Changing a nanobody against an XRE family transcriptional regulator

Our starting design is a nanobody that lies across a largely helical face of its target, an XRE family transcriptional regulator from Aurantimonadaceae. All the structures and outcomes we will see are computed predictions, untested by experiment.

Here is the target: MTAADVRQILAAACRTAGSAKAWAAANGCSPSYVAEVLAGTRDPGPKILDGLGVEKVVGYRRVTCPE

And here is the starting nanobody: QVQLQESGGGLVQAGGSLRLSCAASERISDDTVMGWFRQGPGKEREFAAAIFLIVGYTYYADSVKGRFTISRDNDKNTVYLQMNSLKPDDTAVYYCAALPIDHRFRVSDESSYDYWGQGTQVTVSS

This is the structural model for those sequences.
Amino acid sequence: MTAADVRQILAAACRTAGSAKAWAAANGCSPSYVAEVLAGTRDPGPKILDGLGVEKVVGYRRVTCPE
Amino acid sequence: QVQLQESGGGLVQAGGSLRLSCAASERISDDTVMGWFRQGPGKEREFAAAIFLIVGYTYYADSVKGRFTISRDNDKNTVYLQMNSLKPDDTAVYYCAALPIDHRFRVSDESSYDYWGQGTQVTVSS
Repeated sequence: MTAADVRQILAAACRTAGSAKAWAAANGCSPSYVAEVLAGTRDPGPKILDGLGVEKVVGYRRVTCPE
Repeated sequence: QVQLQESGGGLVQAGGSLRLSCAASERISDDTVMGWFRQGPGKEREFAAAIFLIVGYTYYADSVKGRFTISRDNDKNTVYLQMNSLKPDDTAVYYCAALPIDHRFRVSDESSYDYWGQGTQVTVSS
């Protein structure tokens, strides 16, 4: 699973939650971090992968979620 | 409200193959994960396979990796589970399920799936 795949899944989750801010709040991430991942300026880290339920299917790097 | 109907179950000899189908009553949004779960005799229902419709990514339980393949028909509201190299331990009722992607979910967690079929029996004889 690529970072681009994760971004598409994240965008769908944010649509269902009503906004990137709403999704971030529900998943313990900062809204700015989620916005940066959606924009492609930052790779999805463990909190985003866990919030989308894909952490175990994606090799992830050790990154600090700004939350 | 979407309704799911499984078909293709039956009796098959060990080492054989079977293809299950899951037909949806209406178009399934690409913002959906489609999954297959199974429940063997005297066991709890367990995750087998899922496909993220938005990206086509597939995910499998360790017990079925390399033997089962989940796929979709791009022109129809149908998801398939191709089961190869079947073993008696694969004997179960197989359920199709749909997970609308929302703010939080787990692909392998049955509680994340909102819509369920009635199940189809697969029996693998030795």

Residues are numbered sequentially along each chain, with no antibody scheme. In the nanobody's CDR1, D31 forms a salt bridge with target R15. In CDR2, F52, I54, V55, Y57 and Y59 cover a patch made of target M1, D5, Q8, I9, V54 and V57. CDR3 runs from I101, against target A12 and A13, to R104 and R106, which both pair with target D50. Each round changes the nanobody and compares it with the parent sequence, meaning the best design so far.

We begin with H103L in CDR3. The histidine rests against target A17 and A26, and its backbone hydrogen bonds to target W23. H103L makes predicted binding weaker. The variant cannot be placed reliably, so we have no contacts to explain why, and the parent stays.

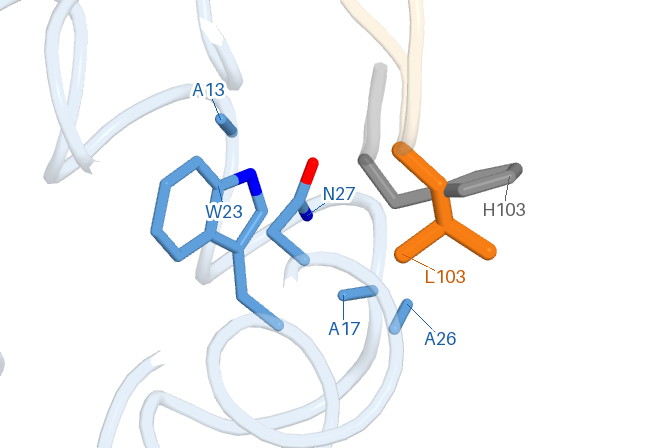
H103L near target A17, W23, A26 and N27, with the old side chain gray, the new one orange and the target's residues blue. Each close-up shows one of several predicted models, with close polar atoms joined by dashes; the text goes by what most predictions agree on, which may be fewer bonds.

Next is Y59W in CDR2, where the tyrosine leans on target V57. Y59W may leave the nanobody less potent at binding than its parent. Its position on the target becomes uncertain; perhaps the larger ring is hard to accommodate. We keep tyrosine.

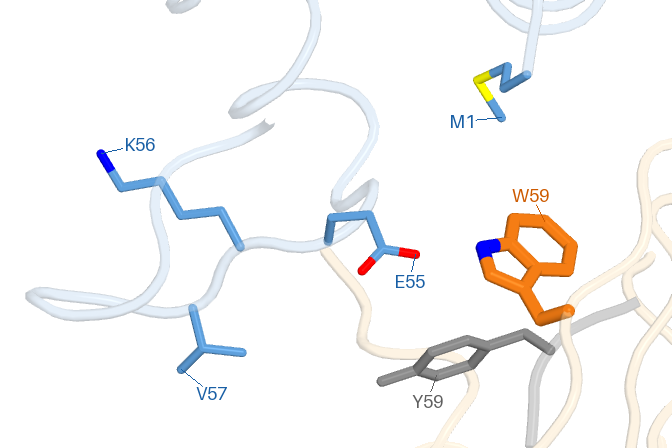
Y59W with target M1, E55, K56 and V57.

Round three tries D102E, at a CDR3 aspartate that only grazes target A13, T16 and W23. Were the nanobody to take on D102E, the predicted result would be a loss of binding. No dependable arrangement emerges. A longer acid plausibly has little to offer this uncharged patch, and the change is dropped.

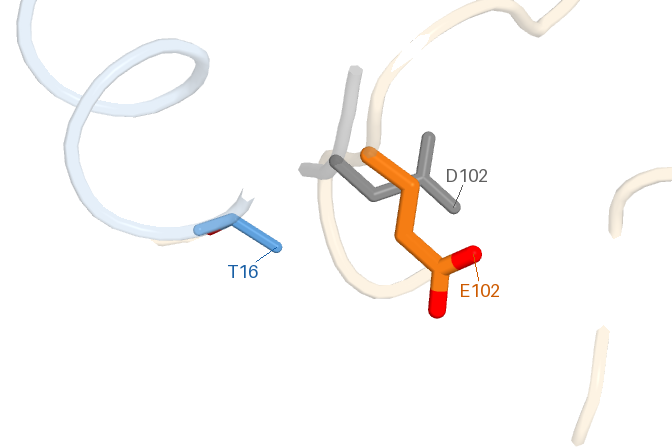
D102E beside target T16.

Now consider F52W+D102Y+F105H. F52 sits against target M1, I9 and V54, D102 has the glancing contacts we just saw, and F105 touches target L52 while sharing a backbone hydrogen bond with G53. This variant is likely a far better binder, and it becomes the parent sequence.

W52 keeps the old contacts and reaches target V57. Y102 lies against target T16 and A17, and its backbone bonds to W23, while H105 only brushes L52 and G53. Nanobody I54 and I101 now meet target I9, and H103 meets N27. In exchange, Y57 and H103 lose hydrogen bonds and R104 loses its salt bridge. Broader nonpolar contact may outweigh those losses, but we cannot credit any one change.

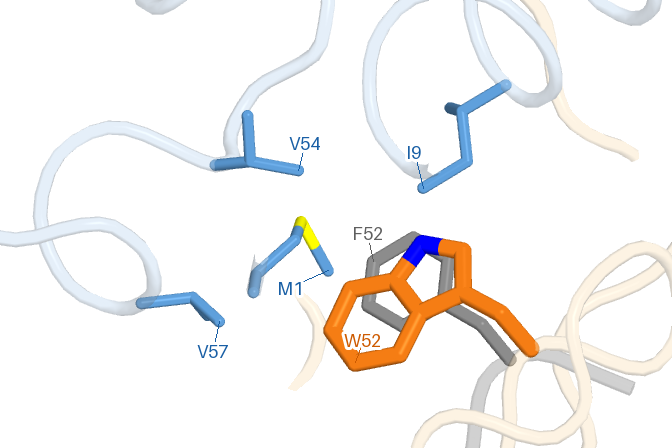
F52W among target M1, I9, V54 and V57.

Round five is P100R, at a CDR3 proline with no lasting target contact. P100R makes predicted binding much weaker. The arginine just skims target T16. Although nanobody D31 and R104 pick up contacts, D31 loses its salt bridge to target R15, I101 its hydrogen bond to T16, and H103 its contact with N27. Proline restricts the backbone, so it may be holding the loop in shape. It stays.

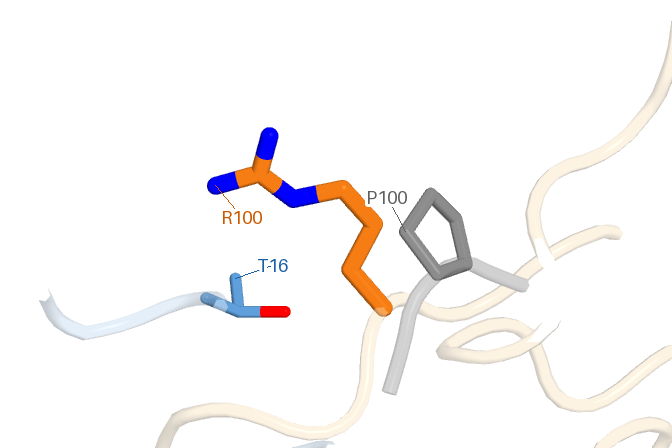
P100R beside target T16.

We turn to Y57F+Y102F+R106Y. Y57 touches target M1 and V57, Y102 covers T16 and A17, and R106 now pairs with target E55, close to the like charge of K56. Together these changes may render the nanobody far less potent at binding. There is no trustworthy complex to inspect, so we cannot separate the removal of the hydroxyls from the removal of the charge. The parent stands.

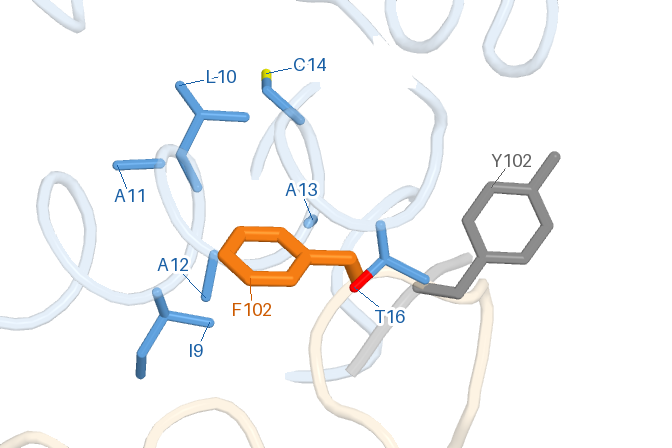
Y102F, with the variant laid onto the parent's pose, near target A12, A13 and T16.

Round seven combines Y102R+H105F+D109N, all in CDR3. Y102 is against target T16 and A17, H105 lightly meets L52 and G53, and D109 has no regular partner. Were the nanobody to adopt these, we would expect a large loss of binding.

F105 regains contact with target L52, but R102 only grazes A13 and T16, and N109 stays clear of the target. Nanobody H103 and R106 gain hydrogen bonds, while W52 leaves target M1, Y59 leaves V57 and I101 leaves I9. The added bonds seem unable to pay for the lost hydrophobic contact, whichever change is responsible. We keep none of them.

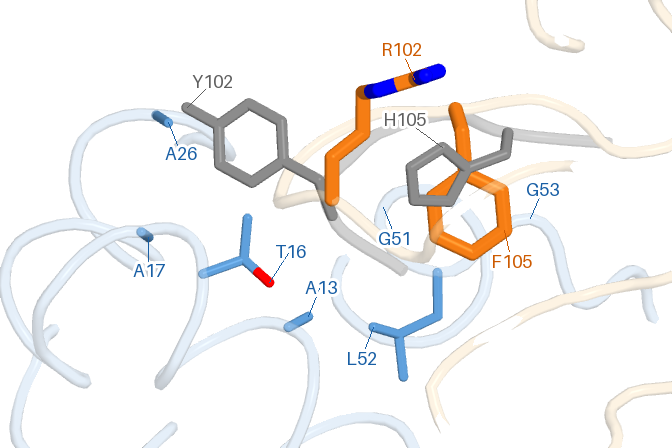
Y102R and H105F with target A13, T16, A17, L52 and G53.

Next comes T58A, at a CDR2 threonine that makes no sustained contact with the target. With T58A we likely have a better binder, and this is our new parent sequence. The alanine makes no steady contact either, yet nanobody R104 and R106 both recover salt bridges to target D50. The effect appears indirect, perhaps a small shift in how the nanobody sits, though the contacts do not show how.

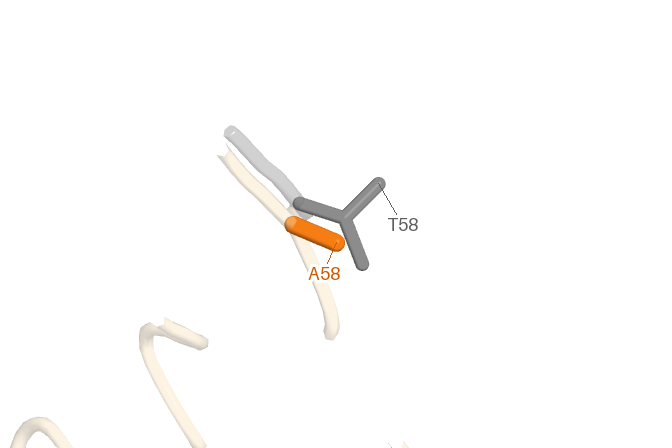
T58A, with no target residue close enough to be drawn.

Round nine moves one residue along with Y59E, replacing the ring that rests on target V57. Y59E makes predicted binding much weaker. The glutamate finds no stable partner, nanobody Y57 also lets go of target V57, and R106 loses its salt bridges to D50 and E55. A charged group is a poor cover for valine. Since tryptophan also fell short, the site seems to suit a ring of about tyrosine's size, and we retain it.

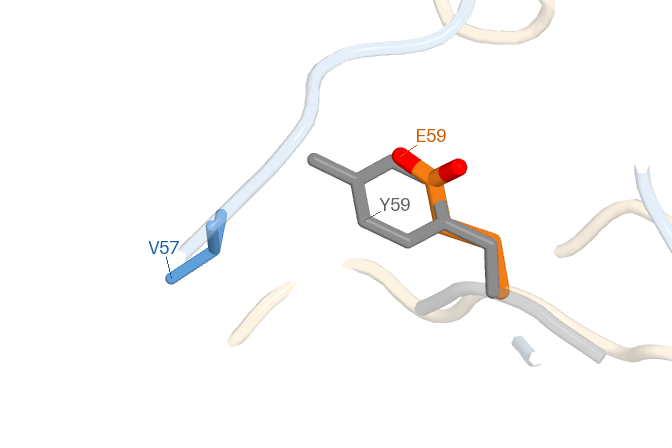
Y59E next to target V57.

Over in CDR1 we try D31P. The aspartate touches target A12 and forms the salt bridge with R15. D31P may render the nanobody much less potent at binding. The modelled complex is too uncertain to read, but proline cannot pair with arginine and might also distort the loop. Aspartate remains.

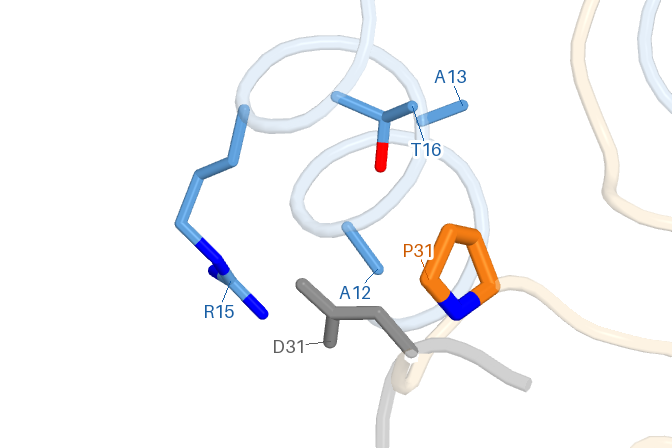
D31P near target A12, A13, R15 and T16.

Round eleven applies H103L to the current parent, whose histidine lies against target W23 and N27. Were this nanobody to take on H103L, the predicted result would be an improvement in binding, so we carry it forward.

Leucine keeps those contacts and adds target A26 and G51. Nanobody Y102 now presses against W23, and R104 trades its D50 salt bridge for a hydrogen bond to the backbone of target N27. Remember that this same change hurt the starting design. A plausible reading is that the intervening changes resettled the loop, with Y102 taking over the bond to W23, leaving position 103 in a niche that suits a branched, nonpolar side chain.

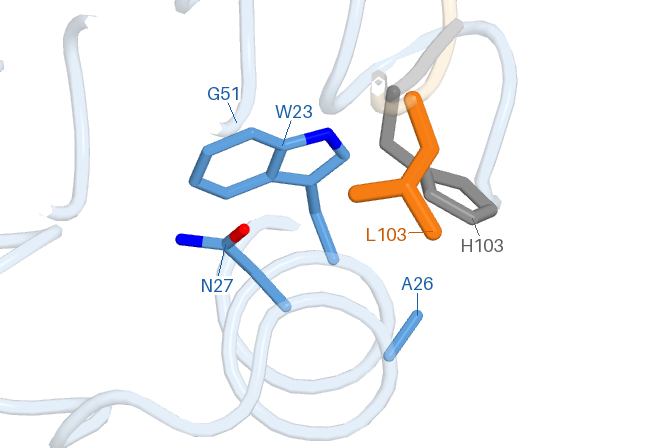
H103L among target W23, A26, N27 and G51.

Now we change three neighbours with I101L+Y102V+L103Q. I101 contacts target I9, A12 and A13, Y102 covers T16, A17 and W23, and L103 occupies the niche we just saw. The result is likely a far poorer binder. It has no well-defined placement. Reshaping one side chain, shrinking the next and making the third polar could each disturb the fit, and we set the trio aside.

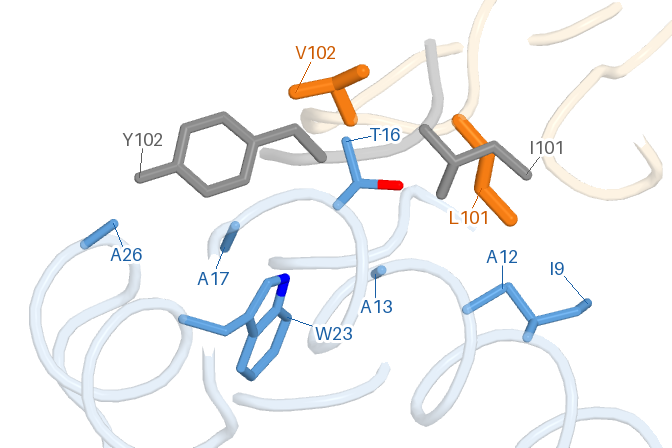
Y102V and I101L with target I9, A12, A13, T16, A17 and W23.

Round thirteen tests Y102H alone, at the tyrosine spanning target T16, A17 and W23. Y102H makes predicted binding much weaker. The new contacts cannot be established, but the comparison does isolate this position. Histidine is smaller and more polar, and probably cannot cover the same surface. Tyrosine stays.

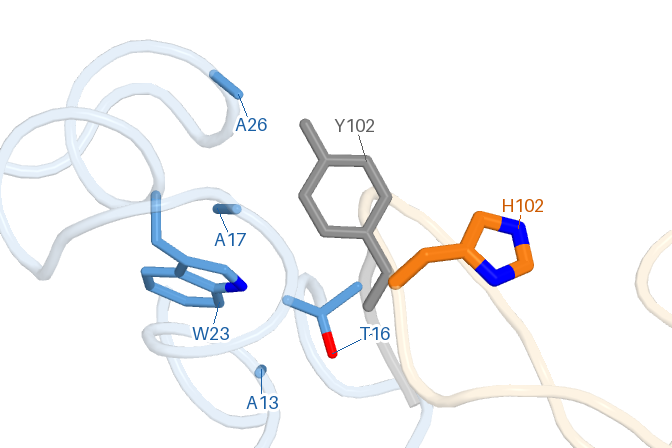
Y102H near target A13, T16, A17, W23 and A26.

Then we have L103Y, where leucine nestles among target W23, A26, N27 and G51. L103Y may make the nanobody less potent at binding than its parent. Of those partners tyrosine keeps only N27, and nanobody R104 loses its bond to that residue's backbone. Like histidine in this setting, a flat ring appears to fit less well than leucine, which we keep.

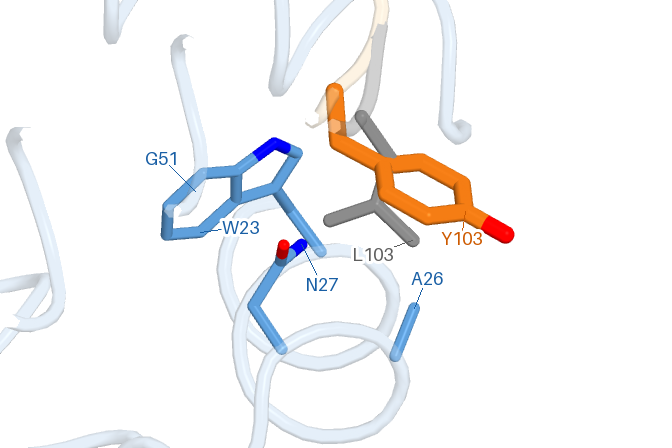
L103Y with target W23, A26, N27 and G51.

Round fifteen is I54F+Y57F+Y102F. I54 touches target Q8 and I9, Y57 now rests on M1, and Y102 still spans T16, A17 and W23. Were the nanobody to take on all three, we would expect a large loss of binding. No reliable binding mode appears, and the parent is unchanged. This set shares Y57F+Y102F with round six, which casts suspicion on that pair, though neither change is tested alone.

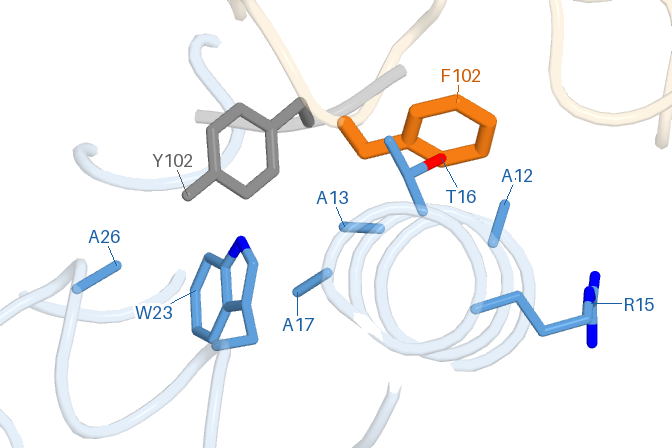
Y102F, with the variant laid onto the parent's pose, near target T16, A17 and W23.

With D31Y+V55R+L103W we touch all three loops. D31 pairs with target R15, V55 sits against D5, Q8 and I9, and L103 is in its niche beside W23. This variant is likely a much poorer binder. Where it would sit is unclear. It removes a salt bridge partner and puts bulky groups in place of compact ones, any of which could matter, so it goes no further.

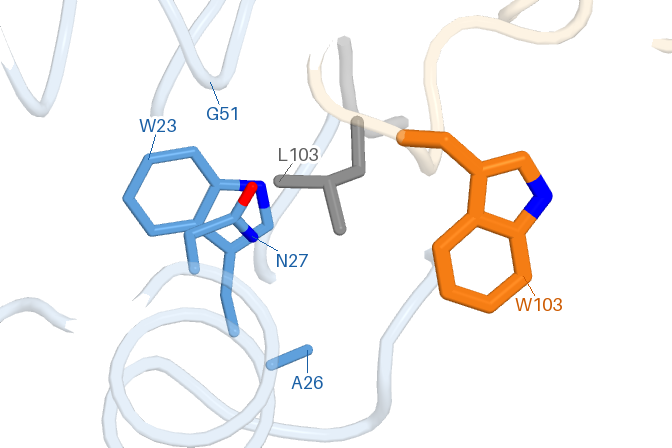
L103W among target W23, A26, N27 and G51.

Round seventeen is W52R, at the CDR2 tryptophan that lies across target M1, I9, V54 and V57. W52R makes predicted binding much weaker. The nanobody no longer settles convincingly on the target. These partners are all hydrophobic, so arginine probably brings a charge with nothing to balance it while giving up the ring's broad surface. We keep tryptophan.

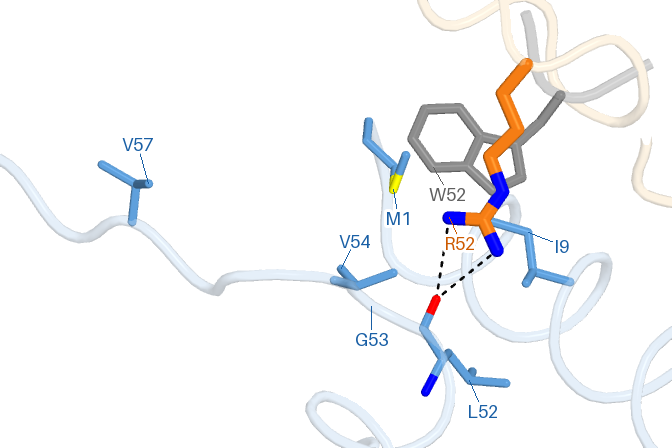
W52R with target M1, I9, V54 and V57.

The best design overall is therefore the one from round eleven, carrying F52W+T58A+D102Y+H103L+F105H. It is predicted to bind far better than the start, and its interface is modelled with confidence.

Here is its sequence: QVQLQESGGGLVQAGGSLRLSCAASERISDDTVMGWFRQGPGKEREFAAAIWLIVGYAYYADSVKGRFTISRDNDKNTVYLQMNSLKPDDTAVYYCAALPIYLRHRVSDESSYDYWGQGTQVTVSS

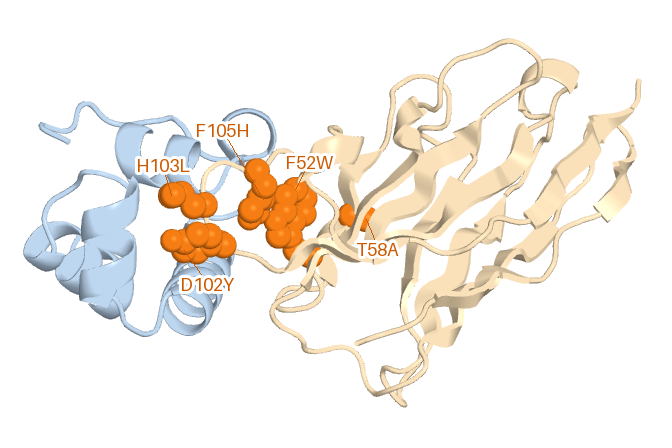
The whole final complex, with the target pale blue, the nanobody pale orange and the side chains that differ from the start as orange spheres.

So what does this target want? The predictions favor close coverage of two largely nonpolar patches. Over target M1, I9, V54 and V57, they favor a large aromatic at nanobody position 52 and tyrosine at 59, accompanied by I54, V55 and Y57. From target A12 across to W23, A26 and N27, they favor I101, tyrosine at 102 and, with those surroundings in place, leucine at 103.

Around these patches, the favored design keeps an acid at nanobody position 31 for target R15, and R104 makes hydrogen bonds to the target's backbone at N27 and G51. Proline at 100 and alanine at 58 seem to help without holding the target themselves, while the contribution of H105 remains unresolved. The predictions argue against charges at 52 and 59, tryptophan at 59, histidine at 102, a ring at 103 in the final setting, and replacing D31 or P100. Above all, they favor side chains that fit the nonpolar surface in the company of their neighbours, even at the cost of a hydrogen bond or salt bridge.